Substitutions in a nanobody against an archaeal winged helix domain

A glycine near the end of a helix is the most distinctive residue of this site, since its lack of a side chain leaves the backbone open to a binder. The target is an archaeal ArnR1-like winged helix-turn-helix domain-containing protein, and the binder is a nanobody. All structures and outcomes here are computed predictions, plausible but never checked by measurement.

Target sequence: MKESEYRSKMRIIFDILDTIDEEGEAKITTILYRANLSYDRLKRYLNELMGAGLVKEETDRKGRKLFYLTGNGRKMLNELRKVISLADAFGLRV

Starting nanobody: QVQLQESGGGLVQAGGSLRLSCAASGNTSNIFAMGWYRQAPGKEREFVASIHKDGITVYADSVKGRFTISRDNAKNTVYLQMNSLKPEDTAVYYCAVYTEIGGFLLLGNAYWGQGTQVTVSS

Numbering runs sequentially along each chain, without an antibody scheme. Each variant is made from the running best and compared with it. Substituted residues always belong to the nanobody, and the residues they touch to the target.

1. Q: What does threonine do in place of Gly103, a CDR3 residue whose backbone hydrogen-bonds to the target's Lys75? A: The substitution is predicted to be neutral and is not kept. Thr103 only grazes the target's Glu79, and the bond to Lys75 is gone, which suggests that bond is dispensable.

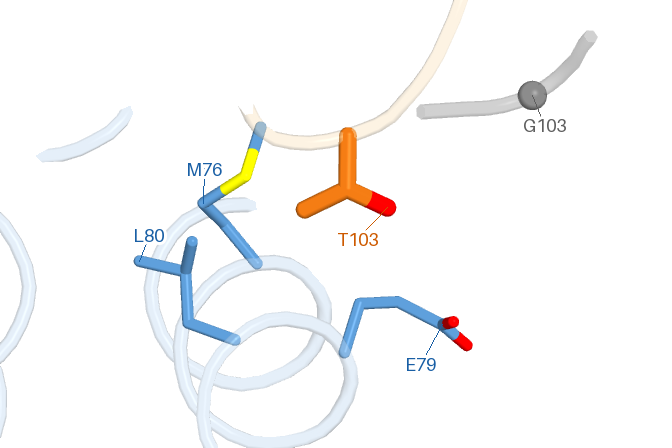
Threonine in place of Gly103 near the target's Met76, Glu79 and Leu80, with the old side chain gray, the new orange and target residues blue. The close-ups each come from a single predicted structure, whose polar contacts are dashed; the discussion ignores those that don't recur across predictions.

2. Q: Val58 in CDR2 rests against the target's Lys56, so how does leucine fare there? A: It ranks far lower, and the nanobody can no longer be placed reliably. Leucine is also hydrophobic, so its greater length or different branching is the likely problem.

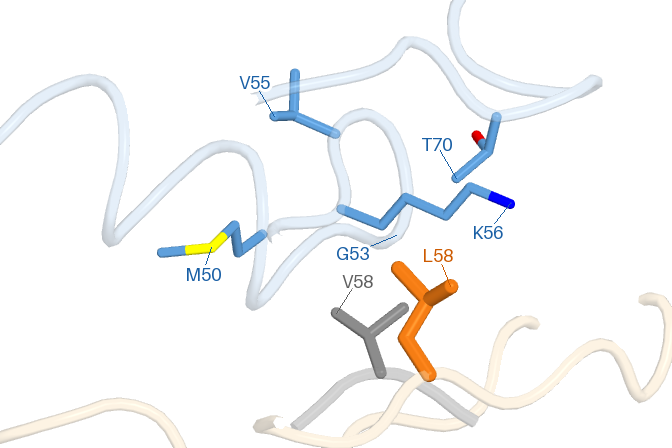
Leucine in place of Val58, with the target's Met50, Gly53 and Lys56.

3. Q: Ser50 in CDR2 hydrogen-bonds to the target's Met50 backbone and touches Gly51, while Tyr98 in CDR3 covers Gly51 and Ala52. What follows from glutamate in place of Ser50 and valine in place of Tyr98? A: The pair is predicted to be strongly deleterious, leaving the complex uncertain. Crowding a charge against the helix end or losing the ring could each explain it.

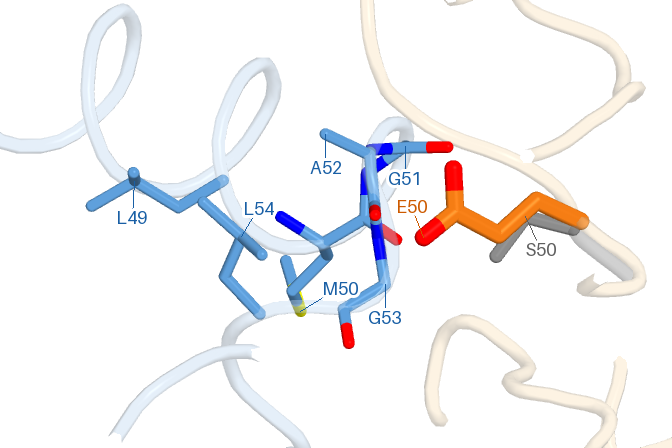
Glutamate in place of Ser50, with the target's Met50, Gly51 and Ala52.

4. Q: Leu106 in CDR3 contacts the target's Met10, Met76, Leu80 and Val83, and its backbone bonds to Glu79. How does valine there fare, with serine in place of Tyr98, the ring over Gly51 and Ala52? A: This variant ranks far lower and has no dependable binding geometry. Both side chains shrink, probably leaving nonpolar surface uncovered, but their effects cannot be separated.

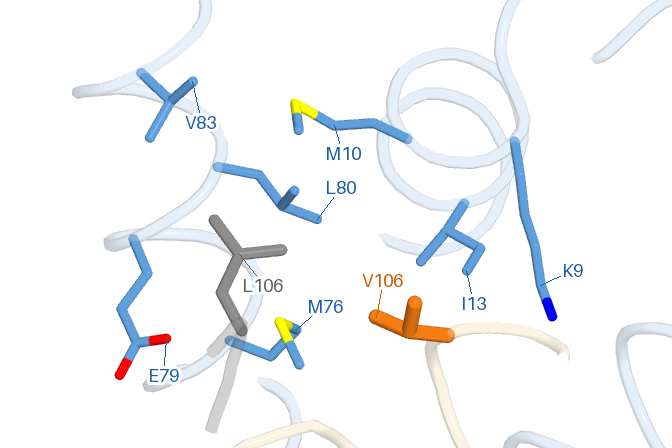
Valine in place of Leu106, with the target's Met10, Met76, Leu80 and Val83.

5. Q: Ala33 in CDR1 just brushes the target's Gly51 and Ala52; what about isoleucine in its place? A: The substitution is predicted to be highly deleterious, and the nanobody's position becomes unclear. There is probably too little room here for a bulky side chain.

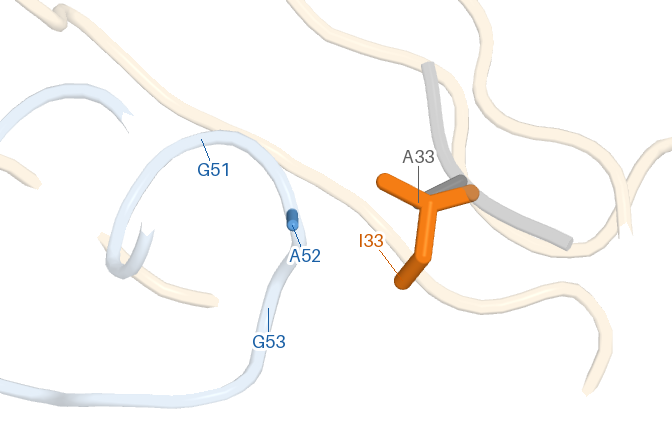
Isoleucine in place of Ala33, with the target's Gly51, Ala52 and Gly53.

6. Q: What comes of arginine in place of Ser50, which bonds to the target's Met50 backbone, and threonine in place of His52, which bonds to its Asn72? A: The variant ranks far lower, without a trustworthy structure. Arginine may be too large for serine's spot against Gly51, though threonine's share is unknown.

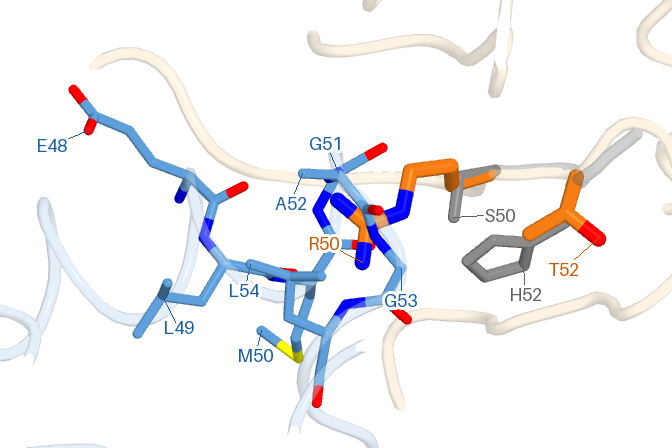
Arginine in place of Ser50 and threonine in place of His52, with the target's Met50 through Gly53.

7. Q: Ser50 and Tyr98 both touch the target's Gly51, so what happens with arginine and aspartate in their respective places? A: The prediction is strongly deleterious, and no clear arrangement emerges. Two charges would face an uncharged patch, where shedding their water is likely costly.

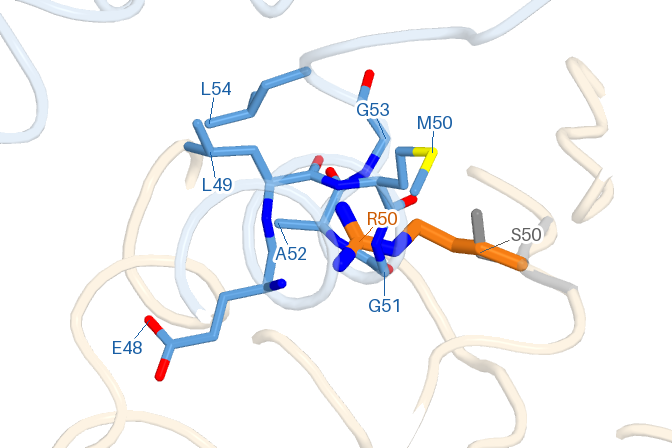
Arginine in place of Ser50, with the target's Met50, Gly51 and Ala52.

8. Q: Leu105 in CDR3 lies against the target's Lys75 and Met76, with a backbone bond to Glu79. How does valine there fare, with phenylalanine in place of Tyr98 over Gly51 and Ala52? A: The pair ranks far lower, and the docking is unresolved. The changes amount to a hydroxyl and a carbon, and the contacts do not explain so large a fall.

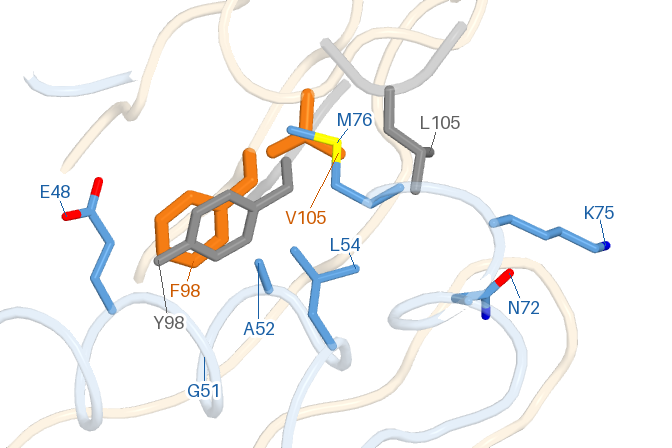
Valine in place of Leu105 and phenylalanine in place of Tyr98, with the target's Gly51, Ala52, Lys75 and Met76.

9. Q: What if valine in place of Leu105, beside the target's Lys75 and Met76, comes with serine in place of Ala33, which skims Gly51 and Ala52? A: This is predicted to be beneficial and becomes the running best. Ser33 hydrogen-bonds to the Gly51 backbone and touches Ala52, while Val105 meets Leu54 and Met76. A small hydroxyl plausibly suits the exposed backbone, though either substitution may deserve credit. Valine's acceptance here casts suspicion on Phe98 in variant 8.

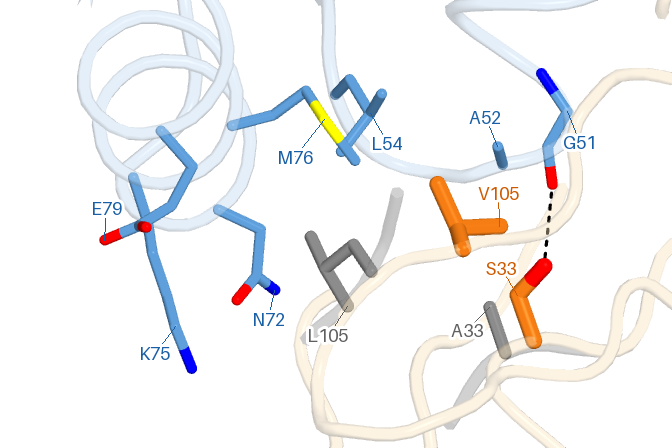
Valine in place of Leu105 and serine in place of Ala33, with the target's Gly51, Ala52, Leu54 and Met76.

10. Q: Phe32 in CDR1 now contacts the target's Leu54 and Asn72, and Leu107 in CDR3 contacts Ile13 and Leu54, with a backbone bond to Lys9. What do leucine in place of Phe32 and valine in place of Leu107 do? A: They rank far lower. Leu32 hardly reaches Ala52, and Val107 lies against Glu48. These residues and the nanobody's Val105 all lose Leu54, suggesting that a hydrophobic cluster comes apart.

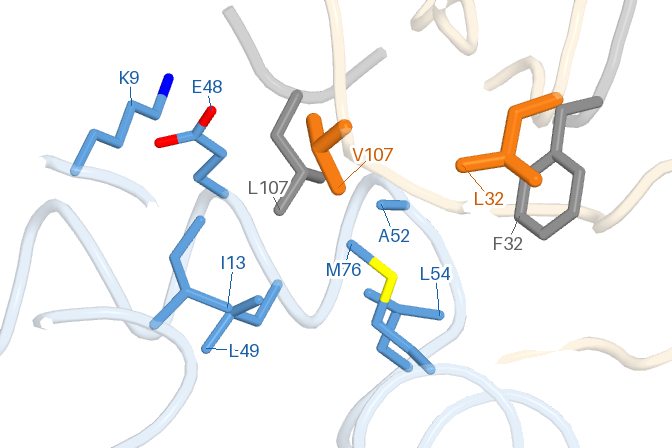
Valine in place of Leu107 and leucine in place of Phe32, with the target's Lys9, Ile13, Glu48 and Leu54.

11. Q: With Val58 now touching the target's Met50, Gly53 and Lys56, how does asparagine fare in its place? A: It is predicted to be strongly deleterious. Asn58 keeps Lys56 and hydrogen-bonds to the backbone of Met50 and Val55, but the nanobody's Ser33 and Asp61 lose contacts. The new bonds apparently cannot replace valine's compact nonpolar fit.

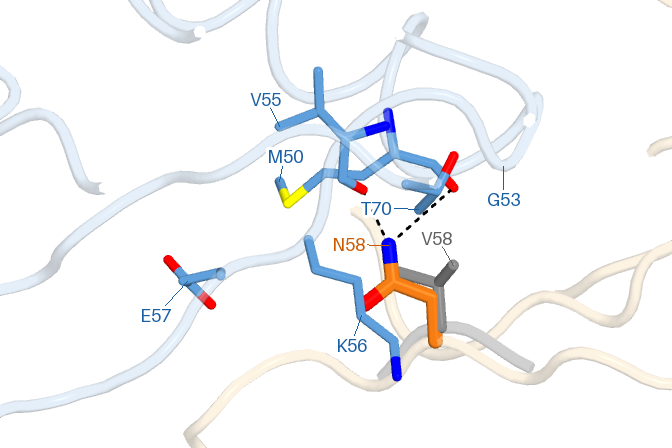
Asparagine in place of Val58, with the target's Met50, Val55 and Lys56.

12. Q: Ile56 in CDR2 lightly touches the target's Lys56 and Asn72, and Phe104 in CDR3 leans on Met76 and Glu79. What does leucine in place of each do? A: The variant ranks higher and takes over as the running best. Leu56 reaches Thr70, Leu104 keeps Glu79, and the backbone of the nanobody's Gly108 bonds to Glu48. Both loops may sit more snugly, but neither substitution is tested alone.

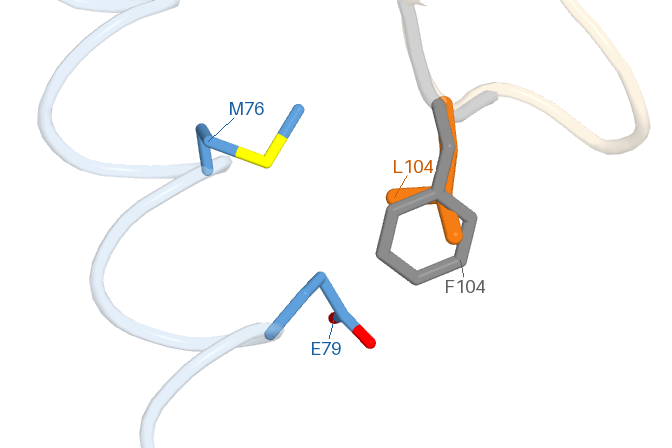
Leucine in place of Phe104, with the target's Met76 and Glu79.

13. Q: In this new setting Val58 contacts the target's Met50 and Lys56, so what does asparagine do there now? A: It ranks lower, by less than before. Asn58 holds both contacts and bonds to the backbone of Val55 and Glu57, while the nanobody's His52, Asp61 and Leu107 each lose a contact. Satisfying the amide may shift the wider interface.

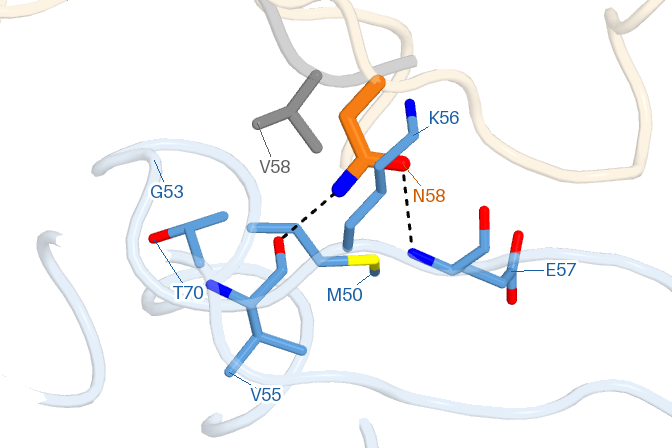
Asparagine in place of Val58, with the target's Val55, Lys56 and Glu57.

14. Q: Tyr98 now spans the target's Glu48, Gly51 and Ala52, and Leu104 touches Glu79. What about methionine in place of Tyr98 and phenylalanine in place of Leu104? A: A large drop in rank follows. Met98 keeps Gly51 and Ala52 but loses Glu48, and Phe104 still meets Glu79. Since earlier running bests carry Phe104, the missing tyrosine is the likelier cause.

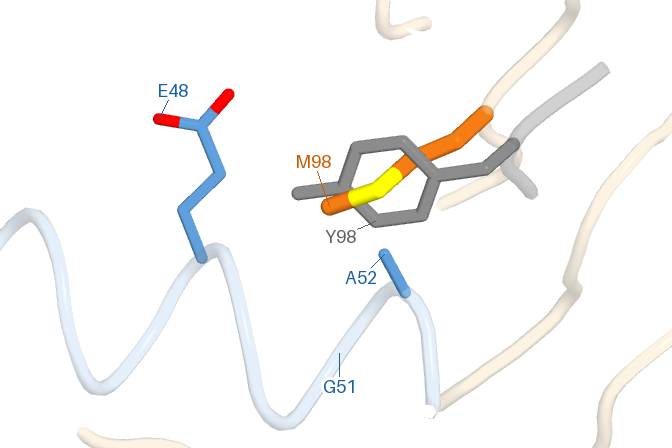
Methionine in place of Tyr98, with the target's Glu48, Gly51 and Ala52.

15. Q: His52 in CDR2 touches and hydrogen-bonds to the target's Asn72; what does valine do in its place? A: It is predicted to be strongly beneficial and is carried forward. Val52 settles against Gly53, the nanobody's Asp54 takes over the bond to Asn72, and its Ser50 gains one to the Gly51 backbone. A compact nonpolar side chain probably lets CDR2 close in on the glycine turn.

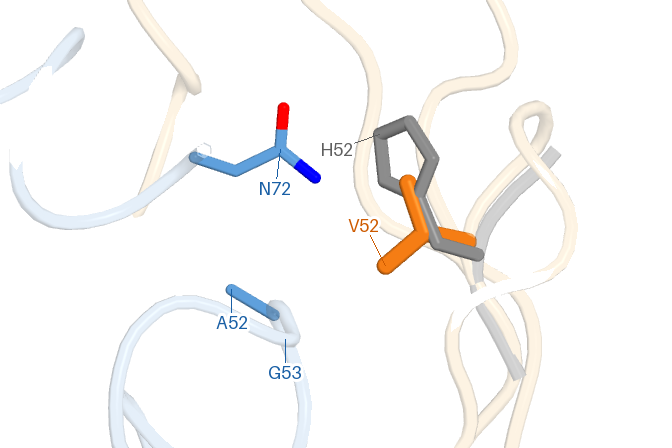
Valine in place of His52, with the target's Ala52, Gly53 and Asn72.

16. Q: Ser33 bonds to the target's Gly51 and touches Ala52, while Val58 meets Met50 and Lys56. How do glycine in place of Ser33 and proline in place of Val58 fare? A: Together they rank far lower. Gly33 makes no lasting contact, Pro58 only skims the target, and the nanobody's Ser50, Val52 and Leu56 lose contacts. The missing hydroxyl, a proline-distorted strand, or both may be responsible.

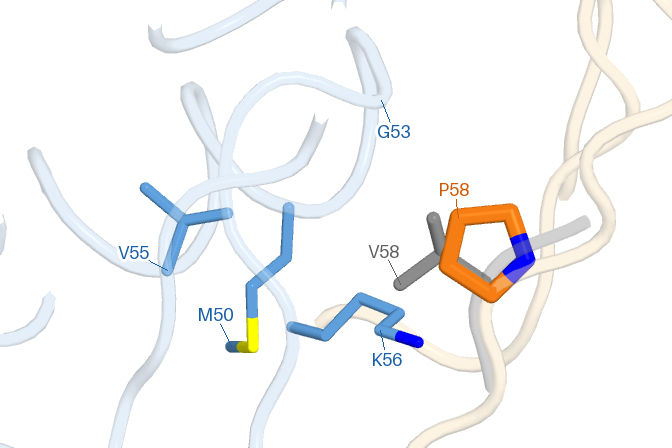
Proline in place of Val58, with the target's Met50, Gly53 and Lys56.

17. Q: Leu104 now contacts the target's Met76, Glu79 and Leu80, and Gly108 in CDR3 grazes Lys9 and Glu48. What do methionine in place of Leu104 and proline in place of Gly108 do? A: The pair is predicted to be neutral, so the running best stands. Met104 keeps the same partners, Pro108 brushes Lys9, and the nanobody's Leu107 loses its backbone bond to Lys9. Methionine seems able to cover the same surface as leucine.

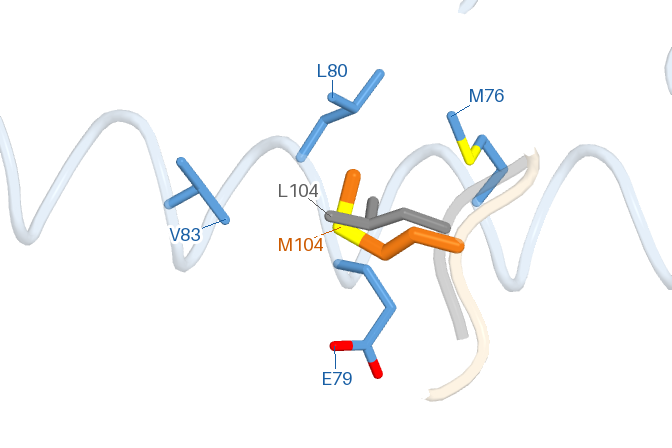
Methionine in place of Leu104, with the target's Met76, Glu79 and Leu80.

The best design overall is variant 15, which ranks far higher than the start and has a confidently predicted interface. Its substituted residues are Ser33, Val52, Leu56, Leu104 and Val105.

Final nanobody: QVQLQESGGGLVQAGGSLRLSCAASGNTSNIFSMGWYRQAPGKEREFVASIVKDGLTVYADSVKGRFTISRDNAKNTVYLQMNSLKPEDTAVYYCAVYTEIGGLVLLGNAYWGQGTQVTVSS

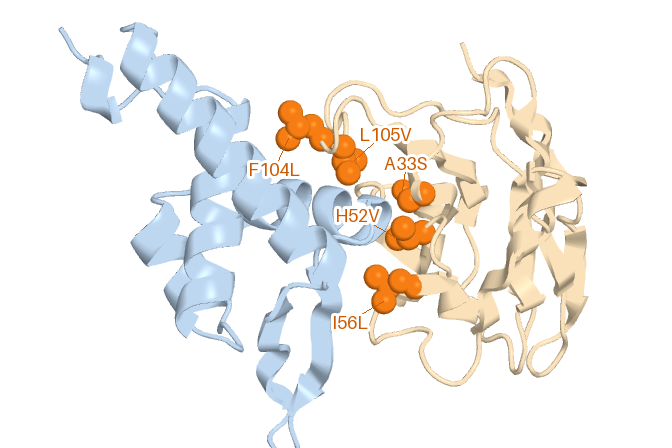
The final complex, with the target pale blue, the nanobody pale orange and side chains that differ from the start as orange spheres.

The predictions favor a close fit around the target's Met50 through Gly53. Small hydroxyls at nanobody positions 33 and 50 bond to the exposed backbone, and valines at 52 and 58 supply compact nonpolar surfaces. Tyr98 covers the target's Glu48, Gly51 and Ala52. Every variant replacing it ranks far lower, although each has a second substitution.

They also favor aliphatic side chains at nanobody positions 104, 105 and 107, against the target's Ile13, Leu54, Met76 and Leu80, and leucine at 56 beside its Thr70. The framework, never varied, adds Tyr37 and Phe47 against the target's Asn47 and Gly51, and Glu44 in a salt bridge with its Arg44.

The predictions argue against bulk at nanobody position 33 and against leucine or asparagine at 58. Less certainly, because the evidence comes from pairs, they disfavor large charged residues at 50, proline at 58, and shrinking Phe32, Leu106 or Leu107. Here a new hydrogen bond appears worthwhile only if the surrounding fit survives.